How does a small helical protein grip a surface where greasy side chains lie among arginines and exposed backbone groups? It has to cover the nonpolar parts without stranding polar groups that would otherwise bond to water. That is the problem posed by this site on the PH domain of cnt-1, an Arf-GAP with ANK repeat and PH domains from Caenorhabditis elegans.

Target sequence: DVMMEGYLYKRSSNAFKTWNRRWFQIKDKQLLYSHRSTDLEPATIMEENLRICLVRPAPSNIDRIGCFELVTPTRIHLLQADSESLCQDWMRALQRTIL

Starting binder, a 78-residue minibinder: MSERERARENARTGREILELLREFQSLMRRRMRGIESEEEEIRREARRVLKNLKKYRNAPKYVTYVAALLEMIEQFLQ

Every structure and binding outcome here comes from a computer prediction, not from an experiment.

The binder meets the target with its first and third helices. Helix 1 lies against the target's loop residues R51, I52 and L99, while helix 3 reaches L54, R56, T72 and I76 on the strands and P73 in a loop. Each candidate carries one or more swaps and is compared with the baseline, the best design so far.

## Candidate 1: S37→G

S37→G is predicted to be harmless, scoring about level with the baseline. This binder position is in helix 2, and neither serine nor glycine holds a steady contact with the target, so the interface has little to notice. The starting design remains the baseline.

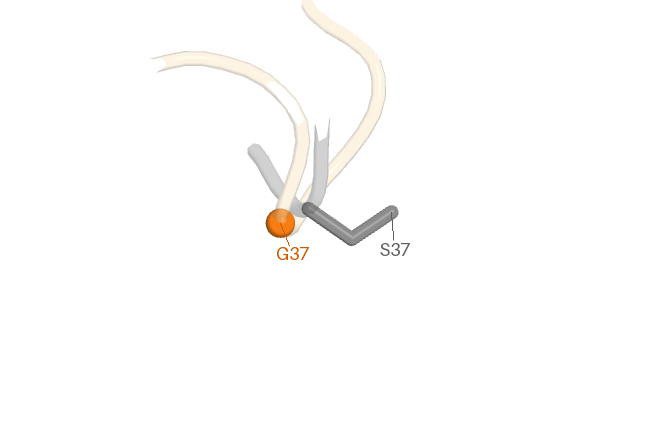
S37→G has no target residue near enough to draw; in the close-ups, the old side chain is gray, the new one orange and the target's residues blue. These views use one predicted model apiece and draw its polar contacts as dashes; the text goes by what most predictions agree on, which may be fewer bonds.

## Candidate 2: L18→I and M72→F

Together, L18→I and M72→F score below the baseline. In binder helix 1, leucine packs against the target's I52, whereas isoleucine, which branches closer to the backbone, only grazes it. In helix 3, phenylalanine keeps methionine's contact with the target's L54 and spreads onto V55 and R56. Touching more residues does not guarantee a better design, though either swap could be responsible here. Both are dropped.

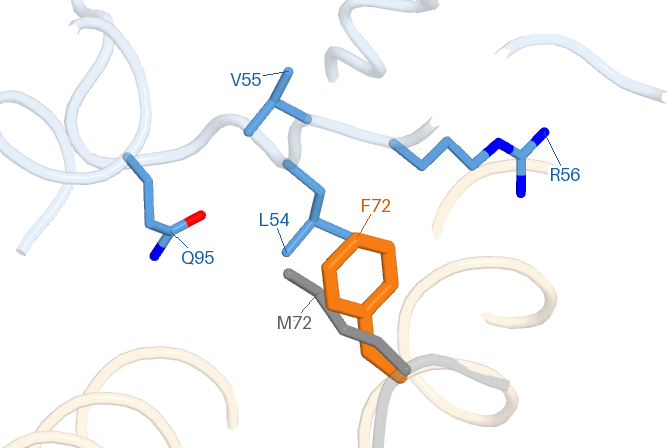
M72→F is shown with the target's L54, V55, R56 and Q95.

## Candidate 3: M28→Q and E41→D

The pair M28→Q and E41→D is predicted to be helpful. Glutamine in binder helix 1 rests on the target's L99, as methionine did, but ends in an amide that may be more comfortable near water. Position 41, in helix 2, has no lasting target contact with either acid. The contacts do not explain the gain, and neither swap can claim it alone. Both enter the baseline.

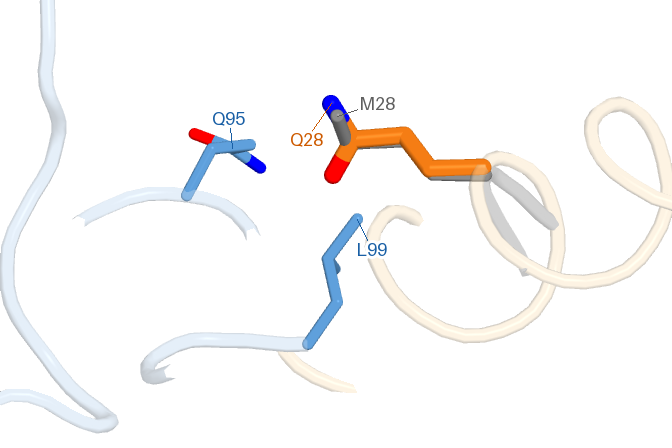
M28→Q is shown with the target's Q95 and L99.

## Candidate 4: Q25→T and R29→Y

With Q25→T and R29→Y, the design scores far below the baseline. Both binder positions, in helix 1, still lie against the target's L99, but Q25's hydrogen bond to the target's R51 backbone is gone, as is R29's to the L99 backbone. Threonine is probably too short to reach, and tyrosine lacks arginine's flexible arm of donors. Removing the positive charge near the target's R51 does not compensate, which suggests that one or both bonds matter. The baseline stands.

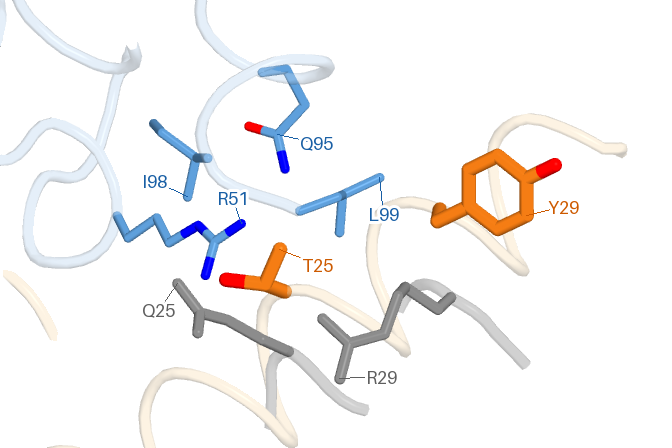
Q25→T and R29→Y are shown with the target's R51, Q95, I98 and L99.

## Candidate 5: A7→E

A7→E leaves the prediction essentially unchanged. The swap adds a negative charge early in binder helix 1, where neither residue engages the target and the acid finds no partner across the interface. Alanine stays.

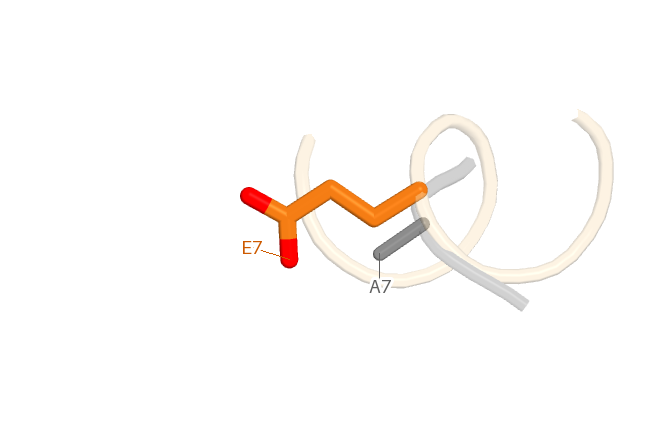
A7→E is shown with no target residue close enough to draw.

## Candidate 6: M72→Q

On its own, M72→Q scores above the baseline. Glutamine in binder helix 3 preserves the packing on the target's L54 and adds a hydrogen bond to the backbone of V55. It has roughly methionine's reach, so the likely advantage is a similarly slim side chain whose tip can satisfy a polar group on the strand. Q72 is carried forward.

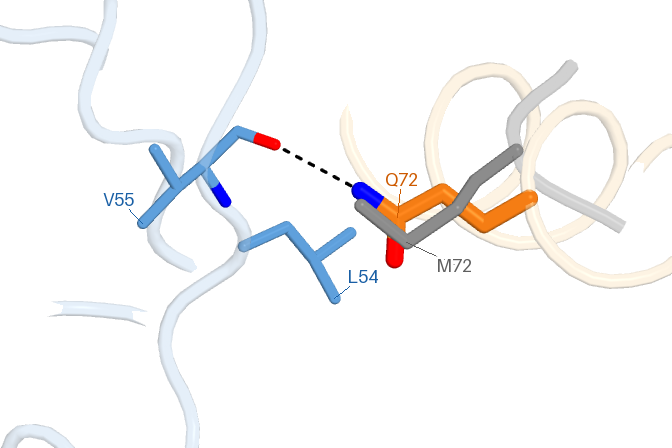
M72→Q is shown with the target's L54 and V55.

## Candidate 7: G14→L and E71→A

Combining G14→L with E71→A is predicted to be helpful. Glycine in binder helix 1 made no steady contact, while leucine reaches the target's P73 and is also generally better at holding a helix. In helix 3, the binder's E71 began in a salt bridge with the target's R56 but only brushes it in the current baseline, so alanine probably gives up little. The binder's Y65 also gains packing on the target's V71. Better nonpolar coverage is a plausible cause, although the swaps are not separated. Both are kept.

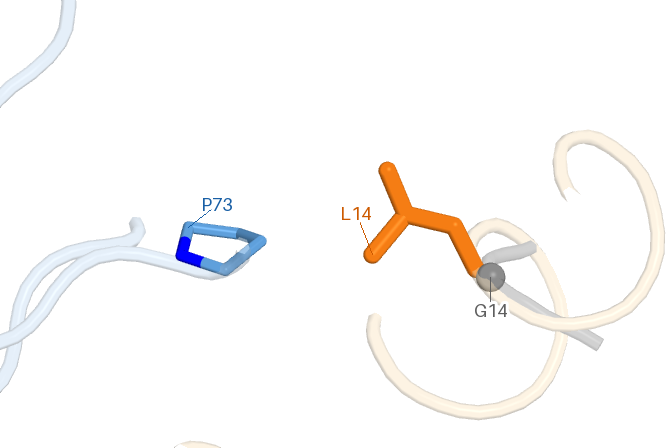
G14→L is shown with the target's P73.

## Candidate 8: L18→F and M32→S

L18→F with M32→S comes out about even with the baseline. Both sit in binder helix 1. Phenylalanine holds on to the target's I52 and extends to P73, while serine gives up methionine's faint touch on L99. There appears to be room for a ring at position 18, but the pair brings no net predicted benefit and is not adopted.

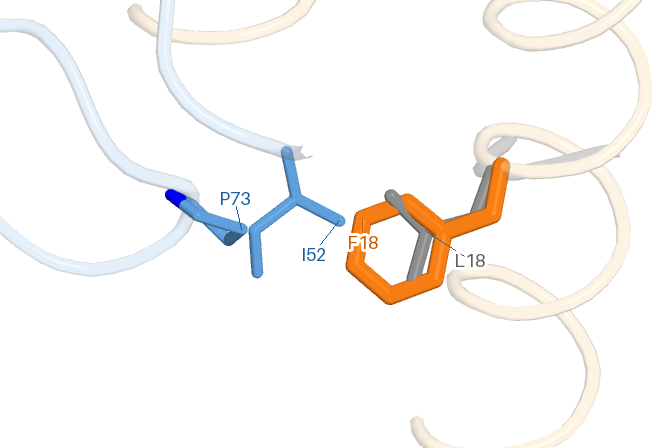
L18→F is shown with the target's I52 and P73.

## Candidate 9: Y62→F

The prediction treats Y62→F as harmless. From the binder loop before helix 3, either ring packs against the target's P73. Aromatic faces pair well with proline, and the hydroxyl seems to add little. The baseline keeps tyrosine.

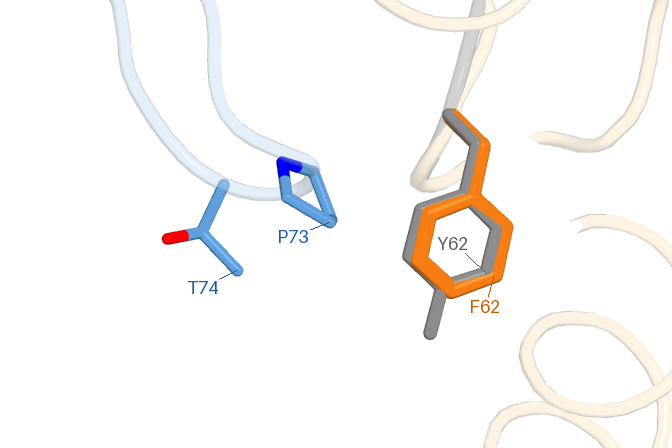
Y62→F is shown with the target's P73 and T74.

## Candidate 10: K61→M and Y65→F

Making K61→M and Y65→F together scores neither clearly above nor below the baseline. In the binder loop, lysine skims the target's P73 and T74, and methionine skims only P73. In helix 3, phenylalanine loses tyrosine's hydrogen bond to the target's I52 backbone but still packs against L54, V71, T72 and P73. The ring therefore looks more important than its hydroxyl, unless methionine masks a loss. Neither swap is retained.

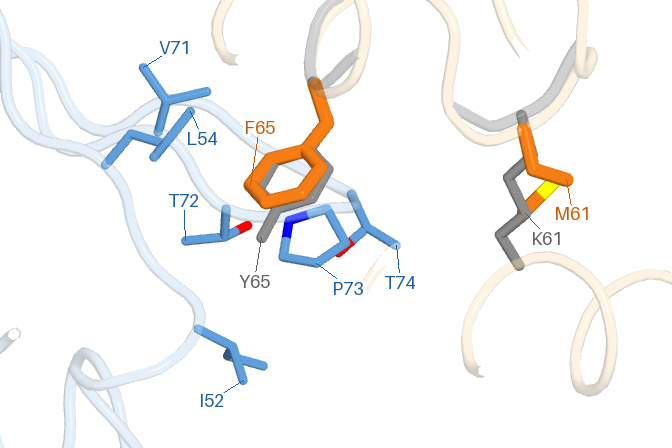
Y65→F and K61→M are shown with the target's I52, L54, V71, T72, P73 and T74.

## Candidate 11: R29→N and Y65→V

R29→N plus Y65→V is predicted to be very harmful. The model no longer places the binder with confidence, so the new contacts cannot be read. In the baseline, R29 in binder helix 1 bonds to and packs on the target's L99, while Y65 in helix 3 bonds to I52 and spans L54, V71, T72 and P73. Both replacements are much shorter and may weaken separate anchors at once, though their shares of the damage are unknown. The baseline is unchanged.

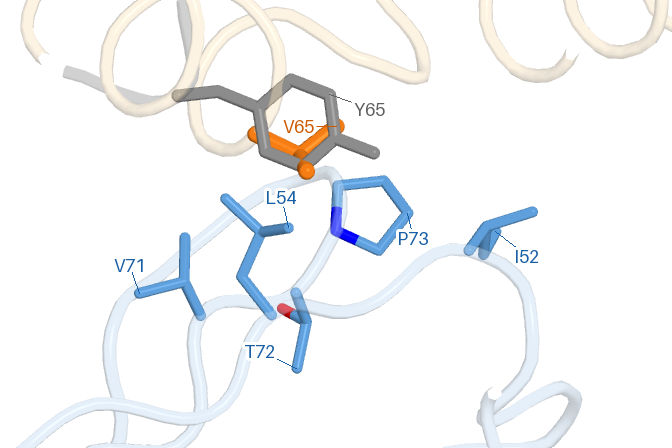
Y65→V is shown with the target's I52, L54, V71, T72 and P73.

## Candidate 12: L14→A and L21→M

This candidate, with L14→A and L21→M in binder helix 1, scores below the baseline. Alanine falls short of the target's P73, while methionine still packs on I52 as leucine did. The lost proline contact is the visible difference, but a more flexible side chain at position 21 could also carry a cost. Both leucines stay.

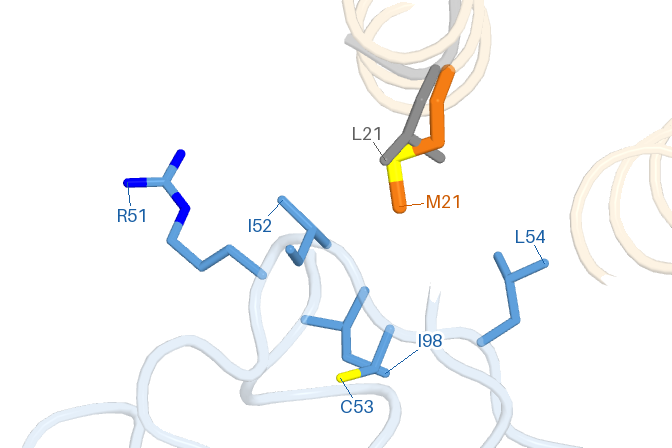
L21→M is shown with the target's R51, I52, C53, L54 and I98.

## Candidate 13: L14→M and Q72→Y

Pairing L14→M with Q72→Y is predicted to be harmful. Binder position 14 still meets the target's P73. Tyrosine at binder position 72 retains the L54 packing and V55 backbone bond, and adds a hydrogen bond to the target's Q95. Elsewhere, however, the binder's Y62 loses the target's P73, and Y65 loses V71. One or both swaps may shift how the binder sits, trading established packing for the new bond. Neither is kept.

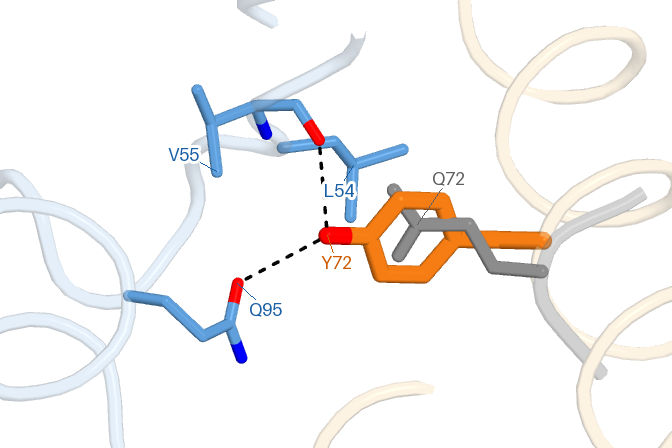
Q72→Y is shown with the target's L54, V55 and Q95.

## Candidate 14: L69→Y

L69→Y scores below the baseline. Leucine in binder helix 3 sits against the target's L54, but the larger tyrosine hardly touches it, and the binder's Y65 loses its contact with the target's V71. A rigid ring with a polar tip seems to fit this spot poorly and to disturb its neighbour. Leucine remains.

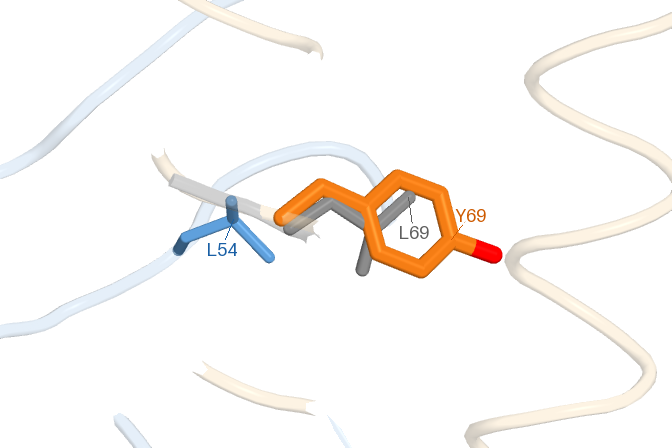
L69→Y is shown with the target's L54.

## Candidate 15: K61→E

Reversing a charge with K61→E is predicted to be harmless. Lysine in this binder loop makes only glancing contact with the target's P73 and T74, and glutamate only with P73. With positive, neutral and negative residues all tolerated, charge here appears to matter little. Lysine stays in the baseline.

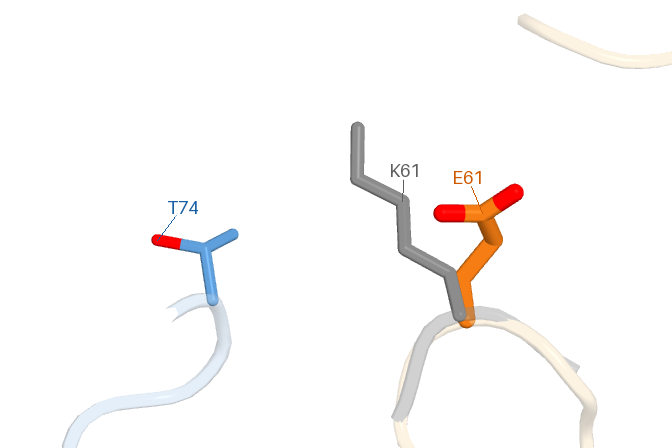
K61→E is shown with the target's T74.

## Candidate 16: L21→W

L21→W drops the design far below the baseline. Leucine in binder helix 1 packs on the target's I52, whereas tryptophan lands on L54 instead. The binder's Y65 then loses both L54 and V71, and its Q72 loses the bond to the V55 backbone. The bulky indole probably intrudes on space that helix 3 needs, so one swap unsettles much of the interface. It is discarded.

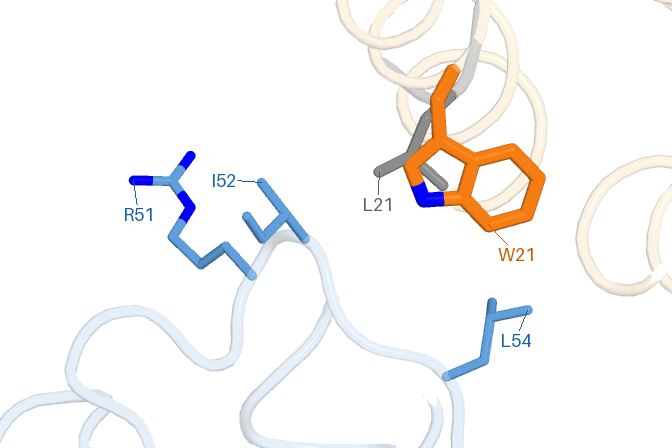
L21→W is shown with the target's R51, I52 and L54.

## What the target wants

The best design is candidate 7, which carries G14→L, M28→Q, E41→D, E71→A and M72→Q. It scores far above the starting binder, with a confidently predicted interface.

Final sequence: MSERERARENARTLREILELLREFQSLQRRRMRGIESEEEDIRREARRVLKNLKKYRNAPKYVTYVAALLAQIEQFLQ

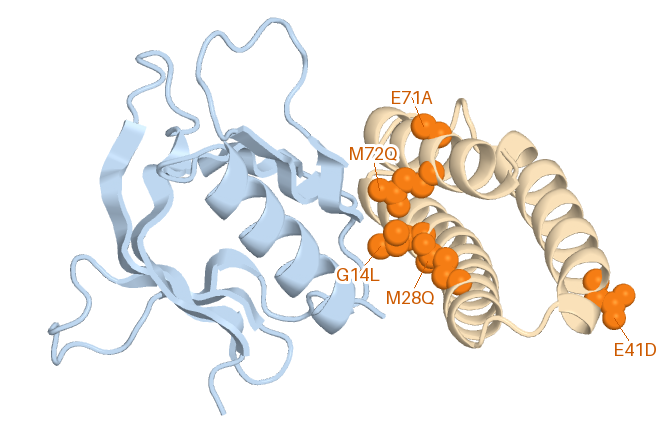
The whole final complex is shown with the target in pale blue, the binder in pale orange and the side chains that differ from the start as orange spheres.

The predictions favor closely fitted nonpolar side chains over the target's I52, L54 and P73. The binder supplies L18 and L21 for I52, L69 for L54, and L14 and an aromatic residue at 62 for P73. A ring at binder position 65 spans the target's L54, V71, T72 and P73, with tyrosine or phenylalanine both appearing acceptable, while the binder's T64 rests on I76.

Around that patch, the predictions favor long polar side chains that both pack and bond to target backbone: the binder's Q25 to R51, R29 to L99 and Q72 to V55. The binder's Q28 adds packing on L99. A salt bridge to the target's R56 appears dispensable, and binder positions 7, 37 and 61 tolerate the swaps tried.

The clearest things to avoid are tryptophan at binder position 21 and tyrosine at 69. Paired swaps also caution against replacing Q25 or R29, shrinking 14 or 65, and using isoleucine at 18 or a ring at 72, although none of these is tested alone. In these predictions, a new contact is a poor bargain when the existing packing loosens with it.